# Side-chain edits in a nanobody designed against a bacterial glutamate uptake regulatory protein

An arginine projecting from a helix marks this site on the bacterial glutamate uptake regulatory protein, offering a binder both a positive charge and a long flank to pack against.

Target sequence: MRKNGVILRQVALVDPKAVGLGETFFVAVRTSKHDDDWLTAFTEAVIAIPEILEVHRLTGDIDYLLKVQVGATAKFDRIYKNLISRISLYNVTSSLSMETIKSTTALKV

Starting nanobody: QVQLVESGGGLVQPGGRLRLSCAASGFTDDRREMQWYRQSPGTERELVAAIFIANDFTDYGDSVKGRFTISRDNAKTTVYLEMNSLKPEDTATYYCSAEIGLNQYWGRGTQVTVSS

Backbone model:
């Protein structure tokens, strides 16, 4: 089973609040710029910031959704300022997650 | 192992200048935020300045903006705090800090005293 690469790696799940990292922000980004230069700059900027855990390109009105995990709102503010210093983000909505009702990485296979 | 060693603190007159250094070792890449904090007795630590090593983005506390400058060397192994127009209220222990994702590391601090 593990020999076949079915299991890629094993990790422990940690409660972020138990380690002082209980603030999750979702950042919705709309952009009129979709050229390769903008995408390259955007990708480099988000990869350089470890607190940005997920970045998804979406269909619909929102172009990108970022999941940011921090211990304090002040850190989120610095991450946000860093991000906008490198790339133009005009229609940005930041939302604090007040409660995680369900979160799993387990897939029923 | 991560190590942070501060130097450059001392006694200086009001209006004077100091340059603090933080020698940083044990990091595997440049995806970190380096920070200067300060603390006076009976107060909480306050952020003075921050630099994201990967892109040199900087941010400052309101009380030092325009007077202090954070920077780094070309090798990204030393972070500096250039302090100008020093005031008695800048008297504190200054700490270097490194933040990588969920982990934060601290130096032992260096004392800055601004007095006549």
């Amino acid at each position: 089973m593990r020999k076949n690469g079915v299991i890629l790696r094993q990790v422990a799940l940690v409660d972020p609040k138990a380690v002082g990292l209980g603030e999750t922000f979702f950042v919705a980004v709309r952009t009129s710029k979709h050229d390769d230069d903008w995408l390259t700059a955007f990708t480099e900027a988000v990869i350089a910031i470890p607190e940005i855990l997920e970045v998804h390109r979406l269909t619909g009105d929102i172009d990108y959704l970022l999941k940011v995990q921090v211990g304090a709102t002040a850190k989120f503010d610095r991450i946000y300022k860093n991000l906008i210093s490198r790339i133009s983000l005009y229609n940005v909505t930041s939302s604090l997650s007040m409660e995680t009702i369900k979160s799993t990485t387990a897939l029923k296979v | 192992q991560v190590q942070l060693v501060e130097s450059g603190g001392g006694l200086v007159q009001p209006g004077g200048r100091l340059r603090l250094s933080c020698a940083a070792s044990g990091f595997t890449d440049d995806r970190r935020e380096m920070q200067w904090y300060r603390q006076s007795p009976g107060t909480e630590r306050e952020l003075v300045a921050a630099i994201f090593i990967a892109n040199d983005f900087t941010d400052y506390g309101d009380s030092v903006k325009g007077r202090f400058t954070i920077s780094r060397d070309n090798a990204k192994t030393t972070v500096y705090l250039e302090m100008n127009s020093l005031k008695p209220e800048d008297t504190a222990t200054y700490y270097c800090s490194a933040e990588i994702g969920l982990n934060q590391y601290w130096g032992r601090g260096t004392q800055v005293t601004v007095s006549s």

All structures and all effects of edits were inferred from computational predictions, not measured. Numbering runs sequentially along each chain and follows no antibody scheme.

In the starting model, target Arg78 lay against binder Glu33, Leu47 and Phe52. Salt bridges joined binder Glu33 to target Lys75 and Arg78, and binder Asp59 to target Lys81. The nanobody's first and third binding loops (CDR1 and CDR3) also reached nonpolar target residues, including Pro50 and Leu21.

## Round 1: L102A

Predicted binding by the L102A variant surpassed that of the starting design. In CDR3, Leu102 had rested against target Leu21, whereas alanine met both Val19 and Leu21. The smaller side chain may have let the loop settle closer to this hydrophobic patch. The edit was kept.

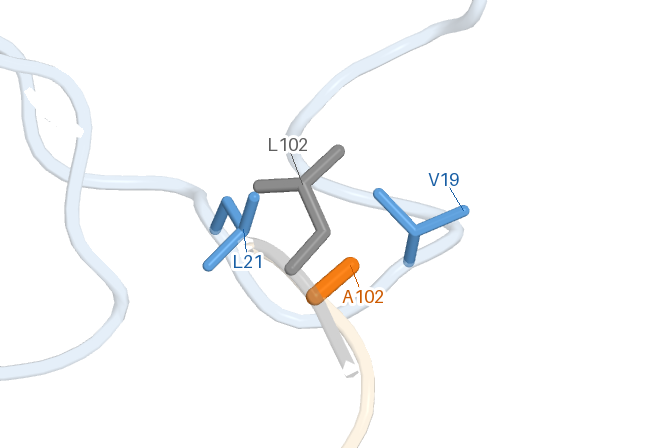
L102A beside target Val19 and Leu21, with the old side chain gray, the new one orange and target residues blue. Here and below, any dashes link polar atoms that lie close in one sampled model; some don't hold up in repeat predictions, and the text doesn't count them.

## Round 2: R31F/N55K

R31F/N55K was predicted to render the binder far less potent at binding than the best design so far. Arg31 in CDR1 had contacted target Ala48 and Pro50, while Asn55 in CDR2 had hydrogen-bonded to target Asn82 and, through a backbone contact, Arg86. A lysine near Arg86 could be repelled, but the variant could not be placed reliably and neither edit could be singled out. Both were dropped.

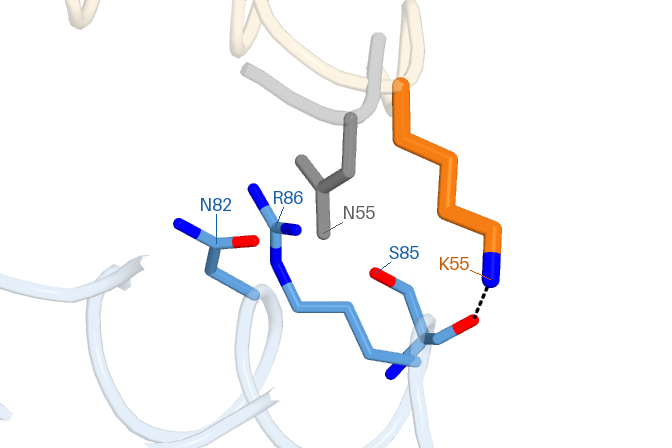
N55K with target Asn82, Ser85 and Arg86.

## Round 3: E99D/G101L

The E99D/G101L variant was modelled as likely to bind more tightly than the best design so far. In CDR3, Asp99 kept the salt bridge to target Lys75 but no longer packed against it, and remained near the like-charged target Glu51. Where Gly101 had only grazed the target, leucine packed against its Pro50 and Glu51 and made a backbone hydrogen bond to Glu51. Binder Ile100 also gained contact with Pro50. The added packing plausibly helped, although the edits were not separated. Both were carried forward.

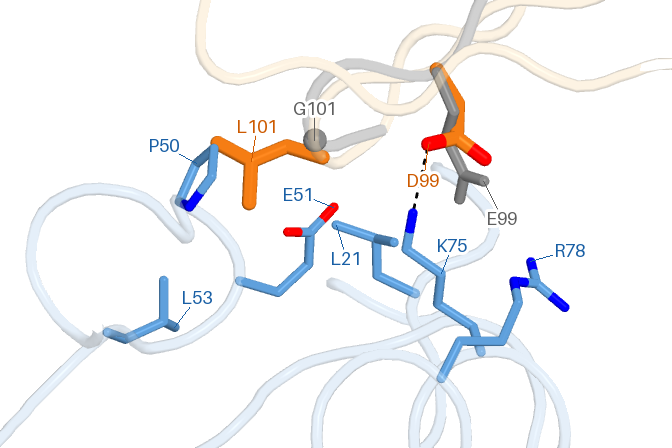
E99D/G101L with target Pro50, Glu51, Lys75 and Arg78.

## Round 4: R31L

For the R31L variant, the computed strength of binding shrank sharply. Arg31 had lain against target Ala48 and Pro50, but leucine found no lasting contact. Binder Ile100 and Leu101 also left Pro50, and binder Asn55 stopped packing against target Arg86. Arginine's reach and polar tip may therefore have helped seat the whole nanobody, and it was retained.

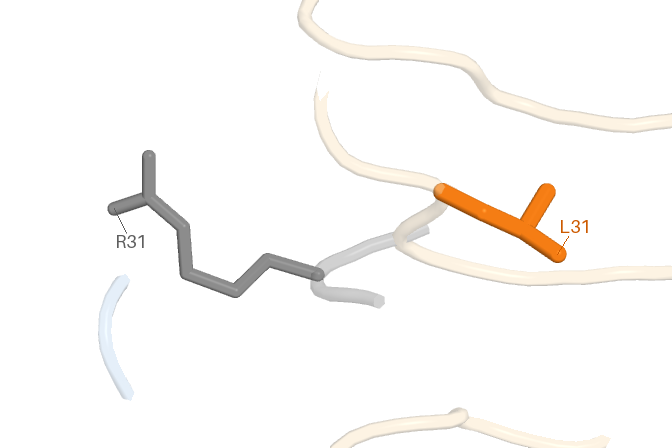
R31L, with the old binder laid onto the new pose and no target residue close enough to draw.

## Round 5: A102L

Here A102L lowered predicted binding relative to the best design so far. The restored leucine touched target Val19 and Leu21 just as alanine had, so the contacts did not explain the loss. The result nevertheless agreed with round 1, and Ala102 stayed.

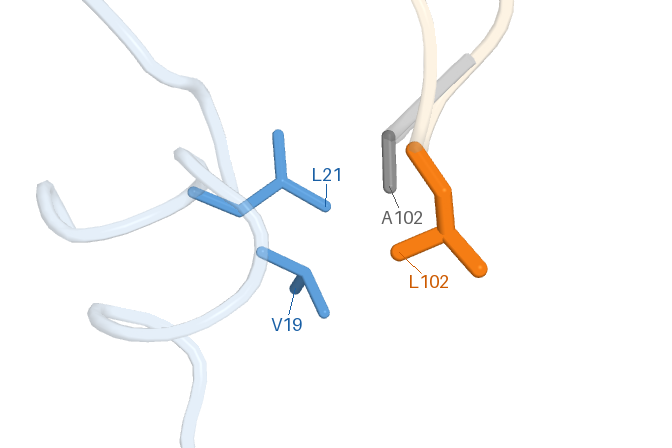
A102L with target Val19 and Leu21.

## Round 6: F52Y

Modelled binding by the F52Y variant trailed that of the best design so far. Phe52 in CDR2 had packed against target Arg78, Ile79 and Asn82, whereas tyrosine hydrogen-bonded to target Glu51 instead. Binder Asn55 gained contact with target Ala48, but binder Arg31, Glu33 and Ile100 each lost some packing. Accommodating the hydroxyl may have drawn the ring off the helix. The edit was discarded.

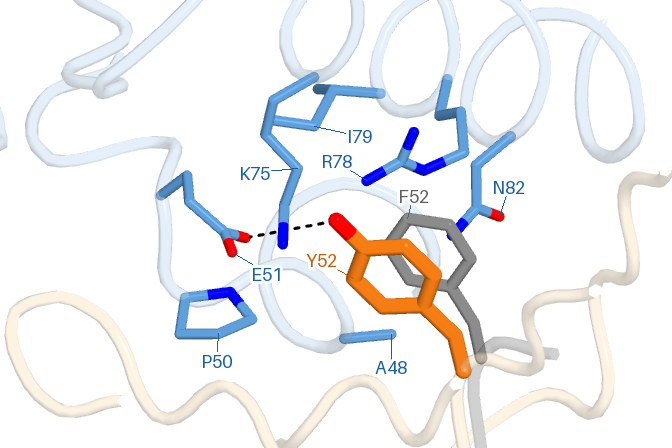
F52Y with target Glu51, Arg78, Ile79 and Asn82.

## Round 7: N103D

N103D was predicted to make the binder more potent at binding than the best design so far. Neither side chain at this CDR3 position touched the target consistently, so direct contacts gave no explanation. Longer-range attraction to the basic site was one possibility. The edit was kept.

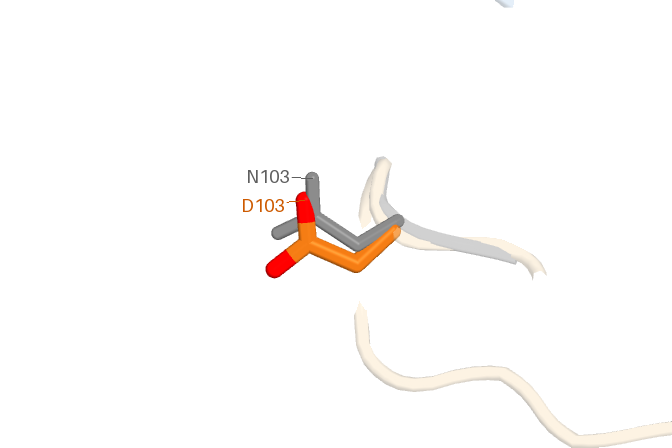
N103D, with no target residue near enough to draw.

## Round 8: I100R

The I100R variant was computed to bind about on par with the best design so far. Arginine lay against target Pro50 as the CDR3 isoleucine had, presumably through its aliphatic stem. Binder Asp59 was no longer close to the like-charged target Asp77, with no evident benefit. Ile100 was retained.

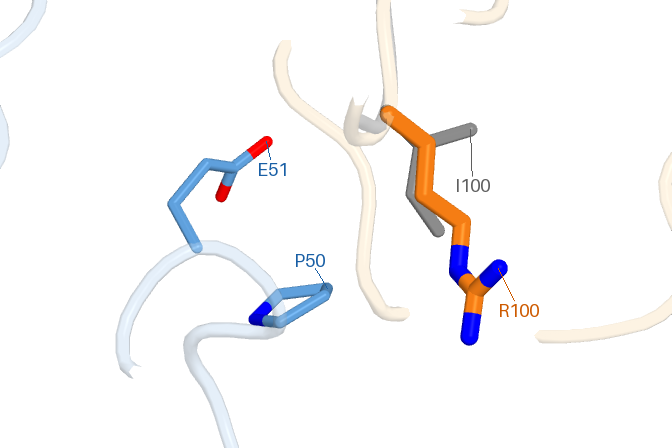
I100R with target Pro50 and Glu51.

## Round 9: F52L

For the F52L variant, the expected strength of binding fell steeply. Leucine still touched target Asn82 but lost Arg78 and Ile79. In CDR3, Ile100 left target Pro50 and Leu101 lost its backbone hydrogen bond to target Glu51. Together with round 6, this suggested that the helix was best covered by a broad aromatic ring without a polar group. Phe52 stayed.

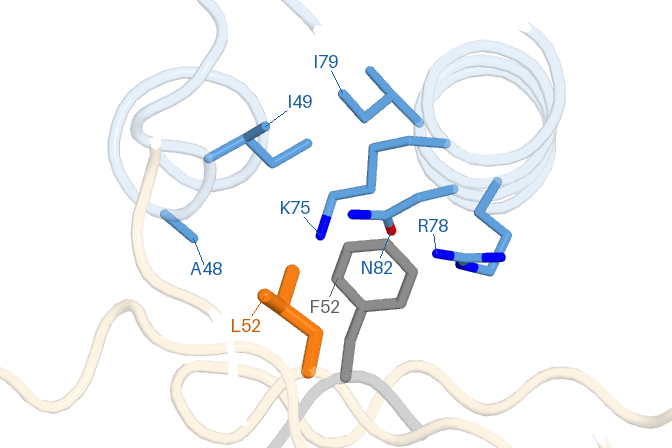
F52L with target Arg78, Ile79 and Asn82.

## Round 10: I100R/L101Y

Here I100R/L101Y greatly lowered predicted binding. Binder Tyr101 lay against target Leu21 and Leu53, giving up leucine's hold on Pro50 and Glu51, and binder Arg100 only brushed Pro50. Because I100R alone had been neutral, the bulky tyrosine was the likelier cause, though the edits may have interacted. Neither was kept.

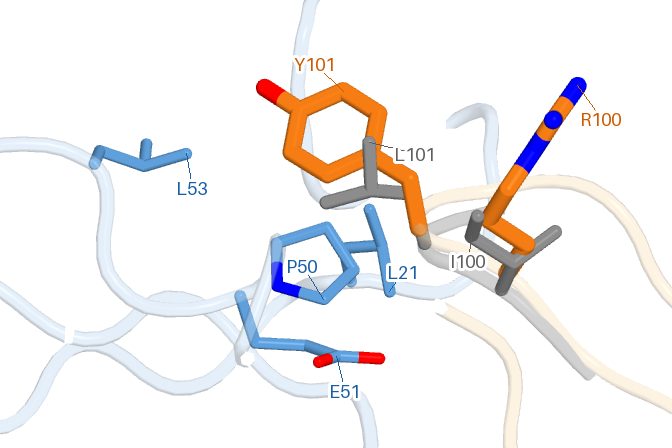
I100R/L101Y with target Leu21, Pro50, Glu51 and Leu53.

## Round 11: F57G/I100R

Predicted binding by the F57G/I100R variant resembled that of the best design so far. Phe57 in CDR2 had covered target Lys81, Asn82 and Ser85, while glycine scarcely reached the helix. Binder Arg100 maintained the contact with target Pro50, and binder Phe52 gained one with target Ile49. The Phe57 ring thus seemed dispensable in this setting despite its contacts. The edits were not adopted.

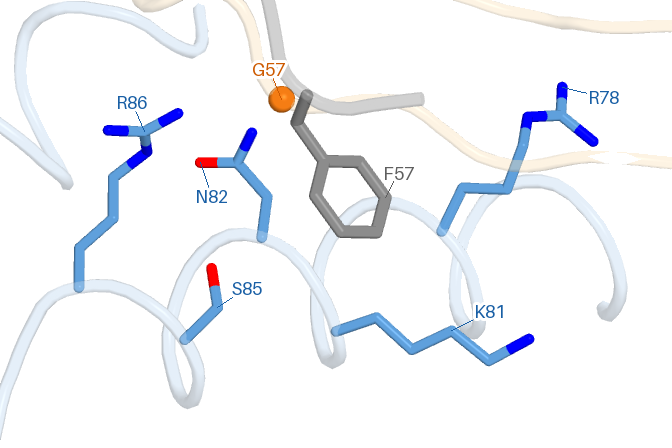
F57G with target Lys81, Asn82, Ser85 and Arg86.

## Round 12: N55D/L101I

N55D/L101I was expected to leave the binder less potent at binding than the best design so far. Binder Asp55 kept the hydrogen bond to target Asn82 and added a salt bridge to Arg86. Binder Ile101 preserved the contact with target Pro50 and the backbone hydrogen bond to Glu51, but not the packing against Glu51. Binder Phe52 and Ile100 lost target Asn82 and Pro50, respectively. Lost packing may have outweighed the new charge pair, but neither edit was tested alone. Both were dropped.

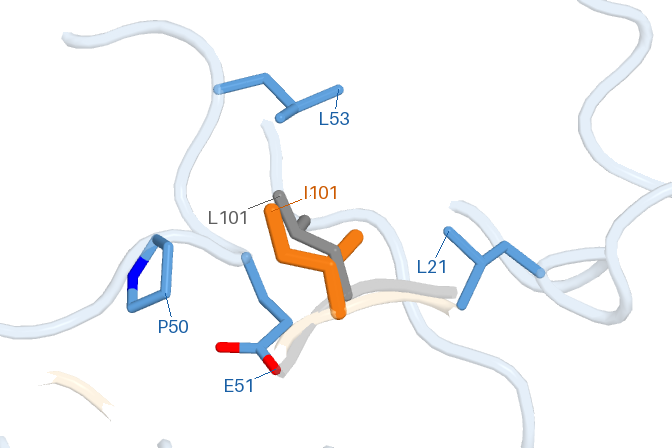
L101I with target Leu21, Pro50, Glu51 and Leu53.

## Round 13: L101E

The L101E variant was modelled as likely to bind far more loosely than the best design so far. Glutamate lost leucine's contacts with target Pro50 and Glu51 and merely skimmed Leu21, while binder Ile100 also came off Pro50. A carboxylate probably suited neither the nonpolar proline nor the acidic Glu51. Leu101 was retained.

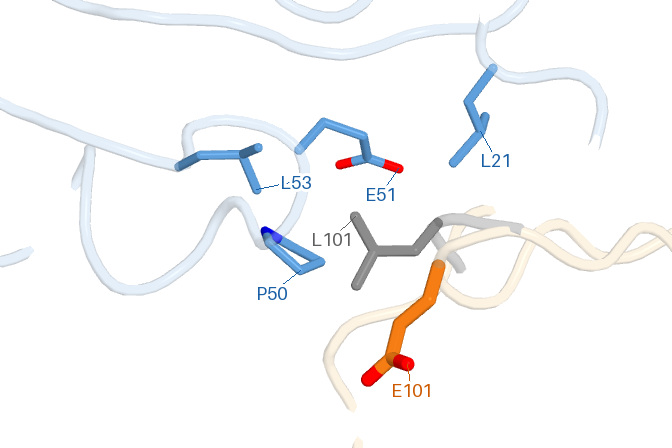
L101E with target Leu21, Pro50, Glu51 and Leu53.

## Round 14: D99E/L101G

For the D99E/L101G variant, which reversed round 3, the computed strength of binding dropped greatly. Binder Glu99 formed salt bridges with target Arg78 as well as Lys75. However, binder Gly101 lost the packing and backbone hydrogen bond at target Pro50 and Glu51, and binder Ile100 and Glu33 stopped packing against target Pro50 and Lys75, respectively. As in round 12, an extra salt bridge apparently could not replace lost packing. The reversal was rejected.

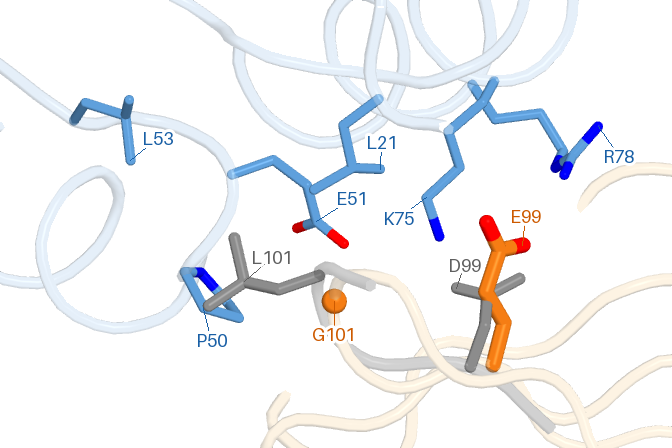
D99E/L101G with target Pro50, Glu51, Lys75 and Arg78.

## Round 15: A102P

Here A102P reduced predicted binding. Proline kept alanine's contact with target Val19 but lost Leu21. Binder Leu101 now touched Leu21 but lacked its backbone hydrogen bond to target Glu51, and binder Ile100 left target Pro50. Proline's constrained backbone may have reshaped CDR3. Ala102 stayed.

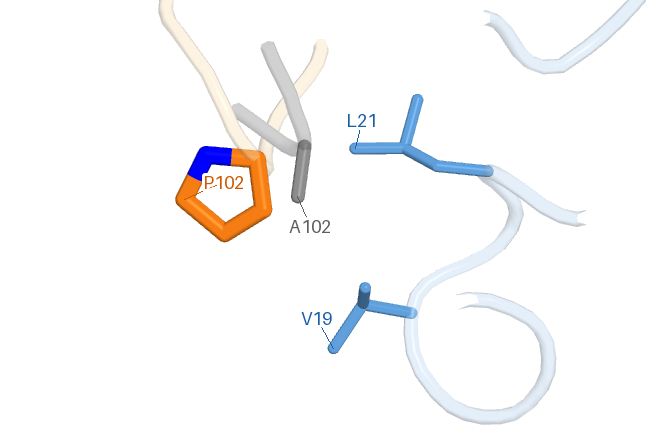
A102P with target Val19 and Leu21.

## Round 16: N55D/F57E

Modelled binding by the N55D/F57E variant fell far behind that of the best design so far. Binder Asn55 and Phe57 had together contacted target Lys81, Asn82, Ser85 and Arg86. Acidic side chains might seem suited to this basic stretch, yet no dependable binding arrangement emerged, leaving the loss unexplained. Neither edit was kept.

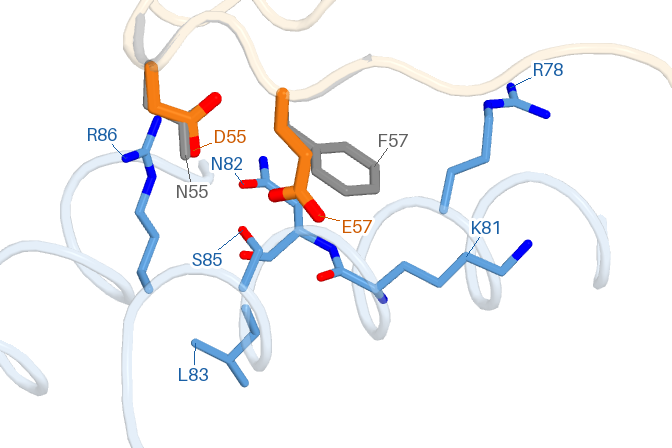
N55D/F57E, laid onto the earlier design's pose, with target Lys81, Asn82, Ser85 and Arg86.

## What this target wants from a binder

The best design overall was that of round 7, carrying E99D/G101L/L102A/N103D. It was predicted to bind far better than the starting nanobody, and its interface was modelled with confidence.

Final nanobody: QVQLVESGGGLVQPGGRLRLSCAASGFTDDRREMQWYRQSPGTERELVAAIFIANDFTDYGDSVKGRFTISRDNAKTTVYLEMNSLKPEDTATYYCSADILADQYWGRGTQVTVSS

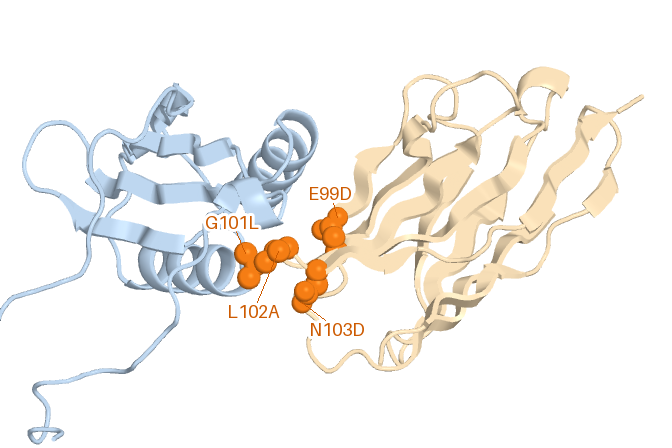
The final complex, with the target pale blue, the binder pale orange and the side chains that differ from the start as orange spheres.

The predictions favored a binder anchored by Arg31 against target Ala48 and Pro50, with a hydrogen bond to the target's Ile47 backbone, by Phe52 against the Arg78 helix, and by Leu101 against target Pro50 and Glu51. They preferred a small alanine at binder position 102 and, for unclear reasons, aspartate at 103. Binder Glu33, Asp59 and Asp99 paired with the target's basic helix, although the first two were never varied. Binder position 100 accepted isoleucine or arginine, and position 57 tolerated glycine alongside Arg100.

The predictions disfavored leucine at binder position 31, tyrosine or leucine at 52, glutamate and probably tyrosine at 101, and leucine or proline at 102. Every variant that replaced binder Asn55 also fared worse, though always with a second edit. Overall, they favored preserving close packing and the backbone hydrogen bond to target Glu51 over trading packing for further salt bridges.